# Side-chain replacements in a minibinder against phosphoribosyl-AMP cyclohydrolase

The target is phosphoribosyl-AMP cyclohydrolase from Bacillota.

Target sequence: MSNITEKEIQEAQNAWGNAIIEIGNRYRNQEDYQAYTKEVVPTLYAFGERDVLFKPTRASVVPFRTNLDEALSYFAGSGVVAEDVGFALQLWHNIRFENFKVIHDGNTAFAMGHYFFTDYNSYDELKVEYTMGYYRNEEGALKLFVHHSSFPFVPNN

Starting binder sequence: DREEYVAQDILLLRISDYVRIRPGASADEVIERITRNMTPEEAKRLLDTLLKIAEAVKGFGEYGKLIEAYKKAMERRYEELLRAAQ

Backbone model:
């Protein structure tokens, strides 16, 4: 009913980041990270509720992941998509978001900006660009239905 | 083994990410950074992974030489971590 607030978007983004970190923690600790990924990703993305557009940063052979199994494969390297290493398995210490602009439209909102992935070991940050579209579902939870992620363009000289 | 290939690919991505952050970094610099917060046991597993990659790409010219440089850097780093743990 109410418009999606910037604070709610930031909380949803933080939940996304915490989930990625937790998948990696379970992998590092030799726990069932695949099961956790299967449980947590549906809490972040609208799979099974509405259509989802997902183009993750490091997918080249199958760049568009519009079903749950293909998204799980991207995060945890399940083998469903052969190219997938498991983005979360690299291990991240922190994922920080800087929204550049937010557009609000009814029960949806779109955030565009950078996120910075802090490597678990080196503490160096990897800078990535996103567009994230959220909607408020019938239970009042924010879920991603659009997520496009890319490295900054690097021109040849 | 699936897990072994995942470990190899993850290591190569970590190296690539750091090179993106610091273009021109030496092999020793790259290895020091990606192992900064590692125990000797973690570093040993990484070294074993890198040894497998190095063997697999041995005949691949410049790429093989690059990976060999990373392997040698990792051997030095592991010895440092062992010594620091004594």
């Amino acid at each position: 009913m109410s418009n999606i607030t910037e604070k709610e978007i930031q909380e949803a983004q933080n939940a996304w980041g915490n989930a990625i970190i937790e998948i990696g923690n379970r992998y590092r600790n030799q726990e069932d990270y695949q099961a956790y990924t299967k449980e947590v990703v549906p809490t972040l993305y609208a799979f099974g509720e509405r259509d989802v557009l997902f183009k993750p940063t490091r997918a080249s052979v199958v760049p568009f992941r519009t079903n749950l199994d293909e998204a799980l494969s991207y995060f945890a390297g399940s083998g469903v998509v052969a190219e997938d290493v498991g983005f979360a398995l690299q291990l991240w210490h922190n994922i920080r978001f800087e929204n550049f602009k937010v557009i609000h439209d009814g029960n949806t909102a779109f955030a565009m900006g950078h996120y910075f992935f802090t490597d678990y070991n080196s503490y160096d940050e990897l800078k990535v660009e996103y567009t994230m579209g959220y909607y408020r579902n019938e239970e009042g939870a924010l879920k991603l239905f659009v997520h496009h992620s890319s490295f900054p363009f690097v021109p040849n000289n | 083994d699936r897990e072994e290939y995942v470990a190899q690919d993850i290591l190569l991505l970590r190296i690539s990410d750091y090179v993106r952050i610091r273009p021109g970094a030496s092999a020793d610099e790259v290895i020091e950074r990606i192992t900064r917060n590692m125990t000797p046991e973690e570093a040993k597993r990484l070294l074993d992974t890198l040894l497998k990659i190095a063997e697999a790409v041995k005949g691949f010219g410049e790429y093989g030489k690059l990976i060999e440089a990373y392997k040698k850097a990792m051997e030095r780093r592991y010895e440092e971590l062992l010594r620091a743990a004594q």

All structures and binding changes are computed, not measured, and reflect how a structure prediction model rates each variant's interface.

## 1. D17Q

In the starting binder, the first template, Asp17 on helix 1 forms a salt bridge with target Arg58, hydrogen-bonds to Gln90 and rests against Leu126. D17Q is predicted to impair binding. The variant cannot be placed reliably, but losing the charge opposite Arg58 is a likely cause.

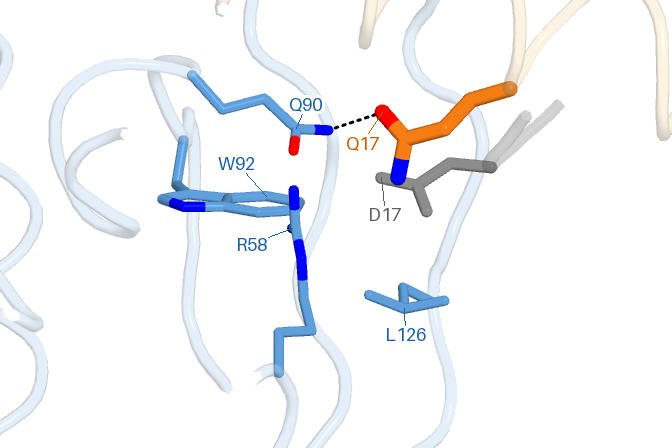
D17Q, with the old side chain gray, the new one orange, and target Arg58, Gln90, Trp92 and Leu126 blue. The close-ups each come from a single predicted structure, whose polar contacts are dashed; the text goes by what most predictions agree on, which may be fewer bonds.

## 2. I21R

I21R puts a positive charge on helix 1, where Ile21 lies against target Asp124. The modelled interaction gets weaker. No dependable binding geometry emerges to explain why, despite the nearby acid.

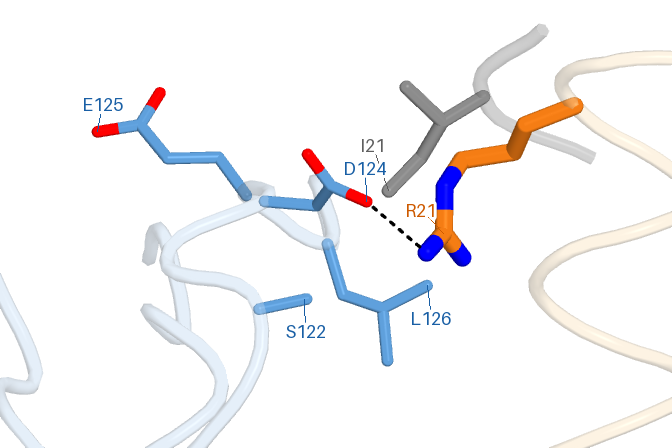
I21R beside target Ser122, Asp124, Glu125 and Leu126.

## 3. Y18R, I34L, N37V

Binder Tyr18 contacts target Asp124, while Ile34 on helix 2 grazes target Asn121 and loop residue Asn37 grazes Tyr120 and Asn121. Together, Y18R, I34L and N37V are predicted to be deleterious. The resulting complex is uncertain, and no single replacement can be blamed.

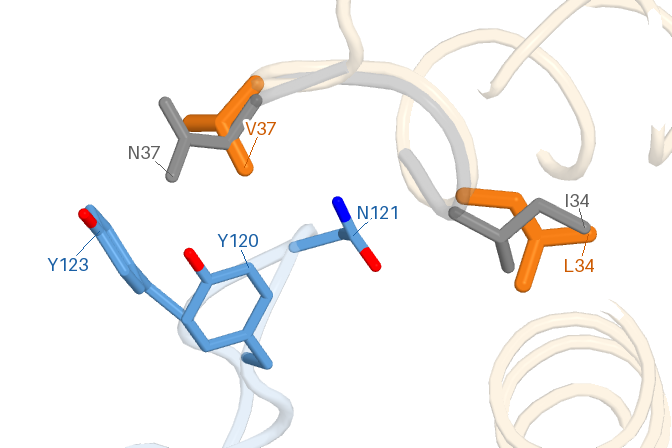
N37V and I34L overlaid on the template's pose, near target Tyr120, Asn121 and Tyr123.

## 4. D17S

D17S shortens and neutralizes the binder side chain that meets target Arg58, Gln90 and Leu126. It is predicted to be harmful. The variant's placement is unresolved; serine can hydrogen-bond, but presumably cannot make up for the salt bridge.

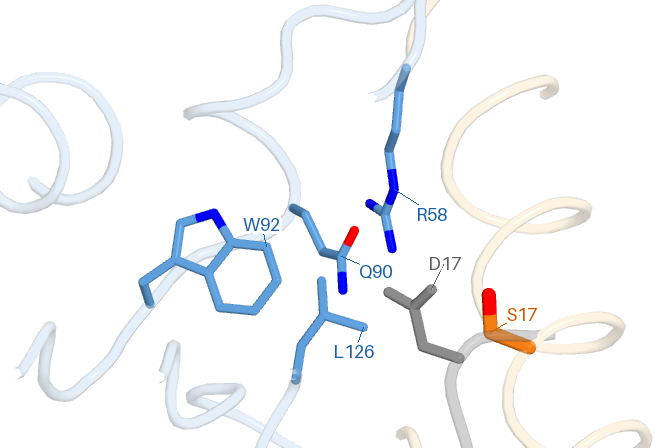
D17S with target Arg58, Gln90, Trp92 and Leu126.

## 5. I10P, I21R

I10P replaces a helix 1 isoleucine touching target Tyr27, Val85 and Leu89, and I21R replaces the one beside target Asp124. The pair is predicted to be neutral, and the template stays. Pro10 contacts target Leu89 and Gln90, and Arg21 forms a salt bridge with Asp124. New contacts may offset losses elsewhere, though they do not explain why I21R fares better here than alone.

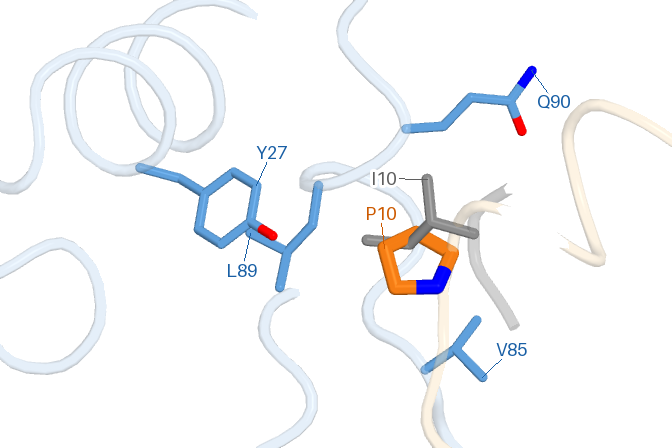
I10P among target Tyr27, Val85, Leu89 and Gln90.

## 6. R14T, R36E

R14T and R36E remove two binder arginines. Arg14 pairs with target Asp119, hydrogen-bonds to Asn121 and lies along Gln90, while Arg36 bonds to the target backbone at Ser122. The modelled interaction weakens, leaving no trustworthy arrangement. Making the binder more negative near the target's Asp119 and Asp124 may be responsible.

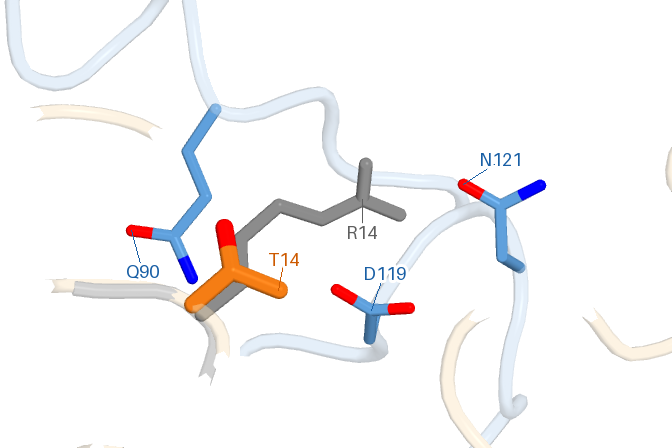
R14T overlaid on the template's pose, with target Gln90, Asp119 and Asn121.

## 7. D17Q, R20Y

D17Q removes the charged partner of target Arg58, and R20Y alters the helix 1 residue resting on target Phe151. This variant is predicted to impair binding. Its geometry is uncertain, but the tyrosine evidently does not rescue D17Q.

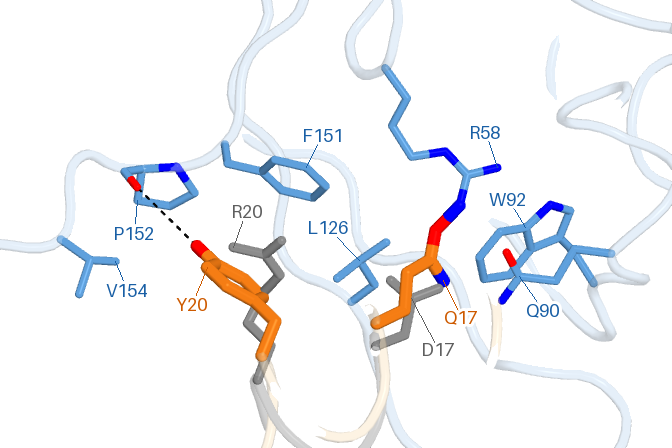
D17Q and R20Y with target Arg58, Gln90, Trp92, Leu126, Phe151, Pro152 and Val154.

## 8. V6L, I10Q

V6L and I10Q face the target's hydrophobic Val85 and Leu89, which binder Val6 only brushes and Ile10 contacts more fully. The replacements are predicted to be harmless but are not kept. With no reliable model of the complex, this is weak evidence that position 10 accepts a polar residue.

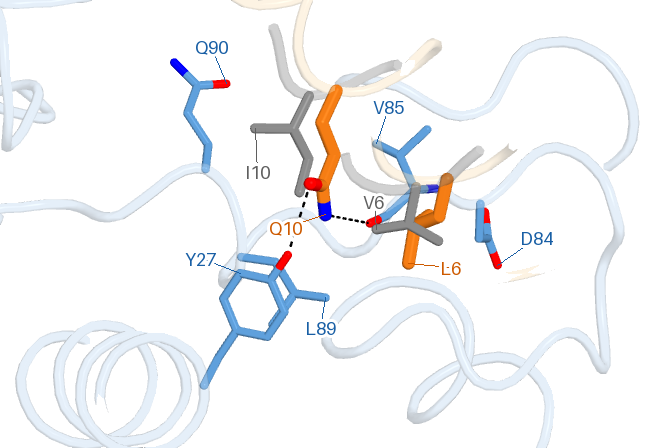
I10Q and V6L near target Tyr27, Asp84, Val85, Leu89 and Gln90.

## 9. L13W

L13W enlarges a helix 1 residue that leans on target Val85. The modelled interaction gets much stronger, and this variant becomes the template. Trp13 still touches Val85 and also reaches target Arg58, Gly86 and Phe87. Its broad indole ring probably covers surface that leucine leaves open, next to the salt bridge made by binder Asp17.

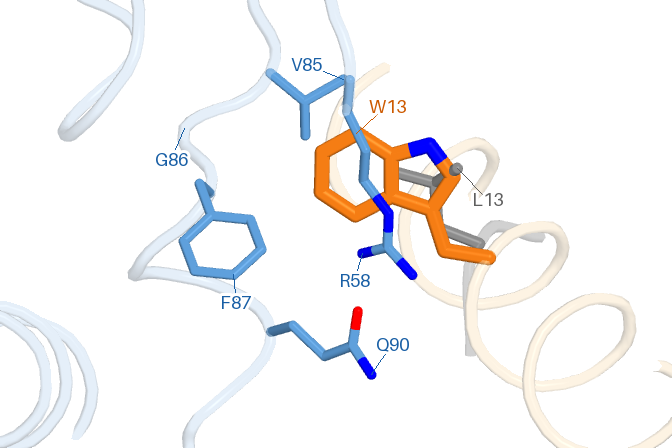
L13W with target Arg58, Val85, Gly86, Phe87 and Gln90.

## 10. R2K, D17H, N37A

In the template, Arg2 and Asn37 hydrogen-bond to the target backbone at Gly77 and Asn121, respectively, and Asp17 pairs with target Arg58. Combining R2K, D17H and N37A is predicted to be strongly deleterious. The binder has no well-defined placement. Loss of Asp17 is a plausible cause, although the other replacements may contribute.

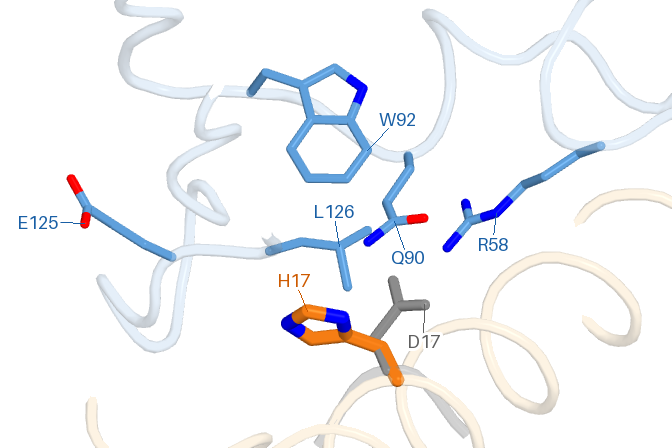
D17H overlaid on the template's pose, with target Arg58, Gln90, Trp92, Glu125 and Leu126.

## 11. D17Y, Y18N, R36L

D17Y, Y18N and R36L change binder residues that engage target Arg58, Asp124 and Ser122, respectively. The modelled interaction becomes far weaker. No credible complex is obtained, but tyrosine lacks aspartate's charge and a leucine side chain cannot hydrogen-bond, so several polar contacts may fail together.

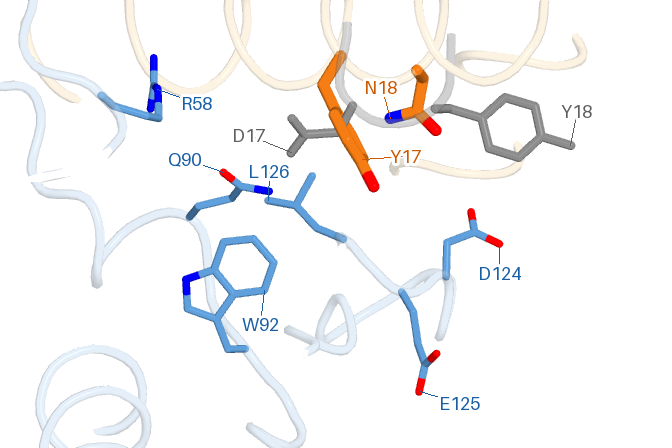
D17Y and Y18N with target Arg58, Gln90, Trp92, Asp124, Glu125 and Leu126.

## 12. D9V, R14K

D9V replaces a helix 1 acid lying against target Val85, and R14K replaces the arginine bonded to target Asp119 and the Gln90 backbone. The pair is predicted to improve binding and joins the template. Lys14 keeps the arginine's contacts, while Val9 and now binder Tyr5 touch Val85. Valine probably suits this nonpolar neighbor better than aspartate does, but neither replacement is tested alone.

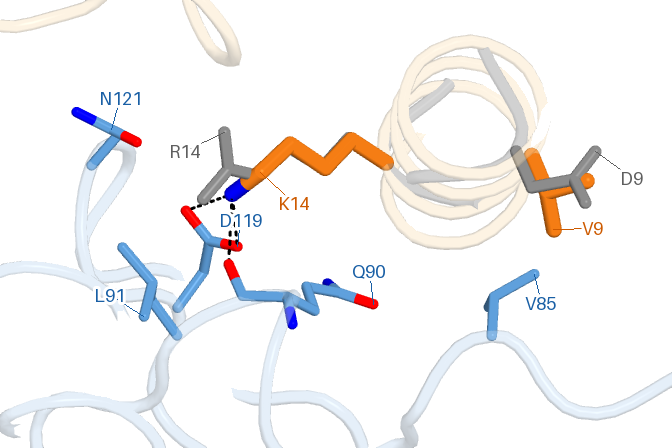
R14K and D9V with target Val85, Gln90, Leu91, Asp119 and Asn121.

## 13. V6I

V6I adds a carbon to binder Val6, which in this template sits against target Val85. The change is predicted to be neutral and is not retained. Ile6 touches the same residue, so the extra bulk appears to add little.

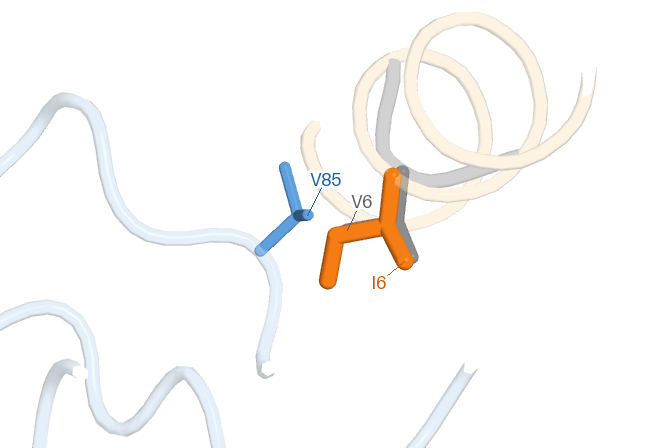
V6I beside target Val85.

## 14. R2A, I21M, A27P

Binder Arg2 hydrogen-bonds to the target backbone at Ala82 and Asp84, Ile21 contacts target Asp124 and Glu125, and Ala27 on helix 2 has no lasting target contact. R2A, I21M and A27P together are predicted to be very harmful. Met21 preserves its contacts, whereas Ala2 and Pro27 make no steady ones. The lost arginine bonds, or strain from proline in a helix, could account for the result.

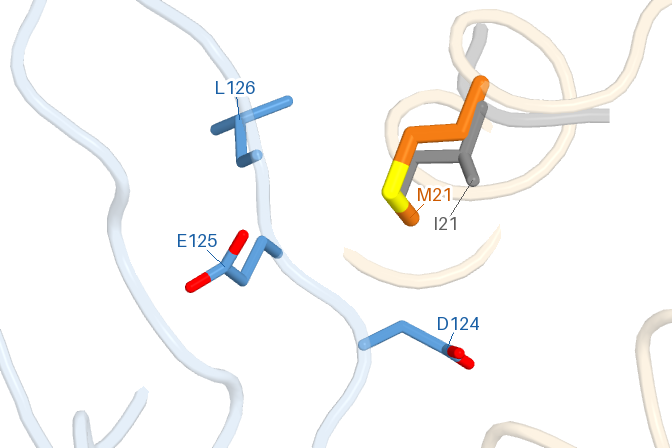
I21M with target Asp124, Glu125 and Leu126.

## 15. D17W, R33K, I34Y

D17W replaces the partner of target Arg58. On helix 2, R33K alters a salt bridge to target Asp124, and I34Y enlarges a residue that skims target Asn121. The variant is predicted to impair binding severely. Its placement is unreliable, though the loss agrees with every other variant lacking Asp17.

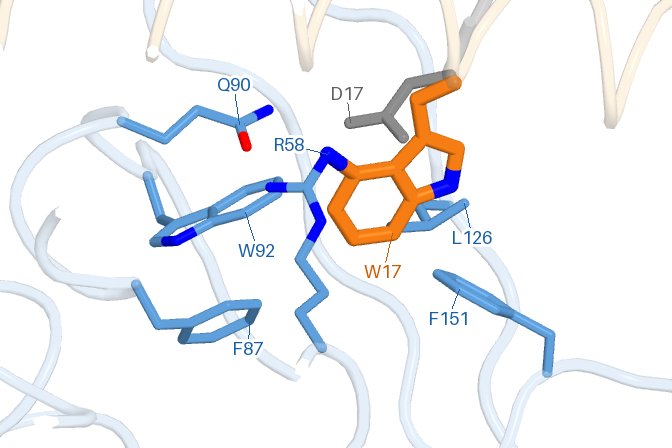
D17W with target Arg58, Phe87, Gln90, Trp92, Leu126 and Phe151.

## 16. Y5L, Y18V, L46T

Y5L and Y18V remove binder rings touching target Val85 and Asp124, respectively, while L46T changes a helix 3 residue outside the interface. The modelled interaction is essentially unchanged, and the template stays. Leu5 loses contact and Val18 only brushes Asp124, but binder Arg22 gains a salt bridge to that acid, which may compensate.

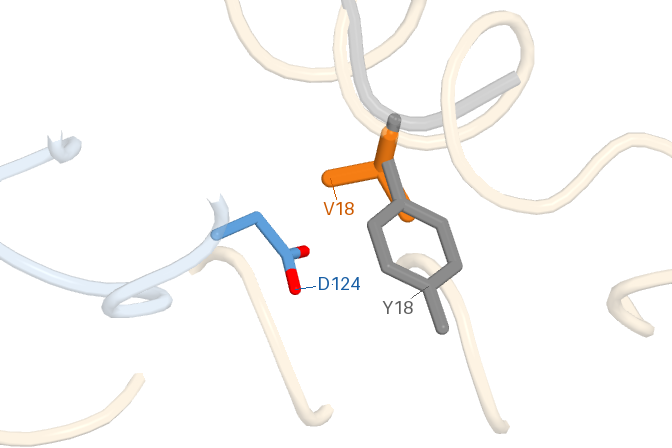
Y18V beside target Asp124.

## 17. I21N

I21N puts an amide where binder Ile21 meets target Asp124 and Glu125. It is predicted to be harmless but is not carried forward. Asn21 hydrogen-bonds to Asp124 and the Glu125 backbone. Meanwhile, binder Arg22 takes over the Asp124 salt bridge from Arg33, and Arg36 releases target Ser122, so gains and losses may cancel.

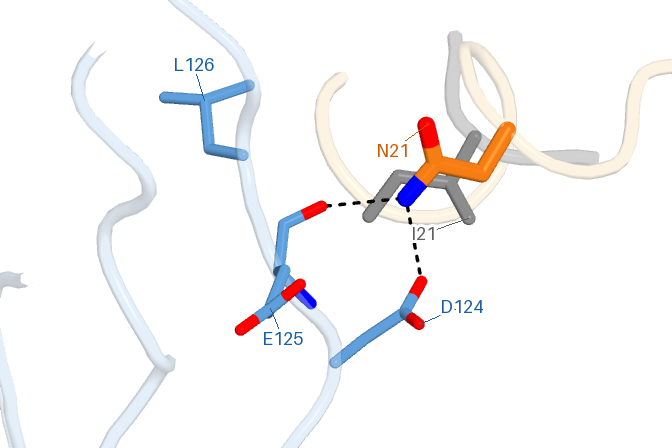
I21N with target Asp124, Glu125 and Leu126.

## 18. V6I, Y18V, R22Y

V6I and Y18V alter binder residues touching target Val85 and Asp124, respectively, and R22Y changes a loop residue without a persistent target contact. The combination is predicted to be beneficial and becomes the template. Tyr22 lies against Asp124 and hydrogen-bonds to it, Val18 largely withdraws, and Ile6 stays on Val85. Binder Tyr5 also gains a bond to the target backbone at Glu83. Since V6I and Y18V each appear in neutral variants, R22Y is a plausible contributor, but its effect is not isolated.

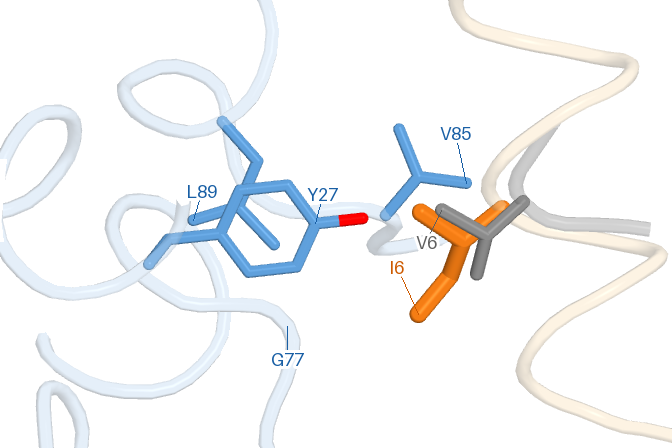
V6I with target Tyr27, Gly77, Val85 and Leu89.

## What the predictions favor

Variant 18 is the best overall. It carries V6I, D9V, L13W, R14K, Y18V and R22Y, and its confidently modelled interaction is far stronger than that of the starting binder.

Final binder sequence: DREEYIAQVILLWKISDVVRIYPGASADEVIERITRNMTPEEAKRLLDTLLKIAEAVKGFGEYGKLIEAYKKAMERRYEELLRAAQ

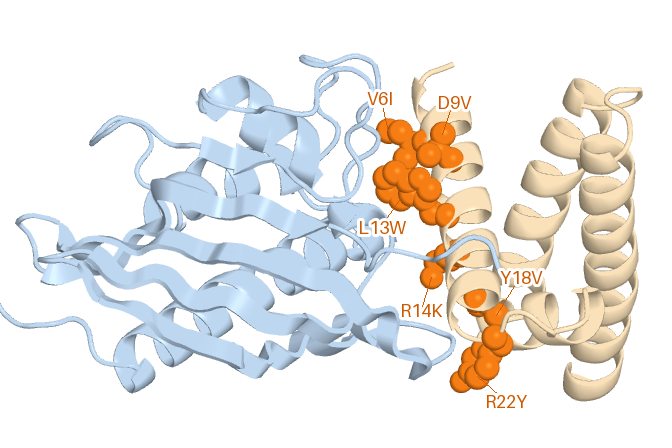
The final complex, with the target pale blue, the binder pale orange and side chains that differ from the start as orange spheres.

The predictions favor an interface carried mainly by binder helix 1. The clearest preferences are tryptophan at position 13, against target Arg58 and Val85, and aspartate at 17, bonded to target Arg58 and Gln90. Nonpolar side chains at 6, 9 and 10 suit the target's Val85 and Leu89 patch, although position 10 shows some tolerance.

Combined replacements give less direct support for a positive charge at binder position 14 facing target Asp119, arginine at 2 reaching the target's loop backbone, and tyrosine at 22 beside target Asp124. The best design also keeps Arg33 and Arg36 against target Asp124 and Ser122.

The main change to avoid is replacing Asp17, since every variant that does so has weaker predicted binding. Removing Arg2, stripping positive charge from positions 14 and 36, or introducing Arg21 alone also appears risky.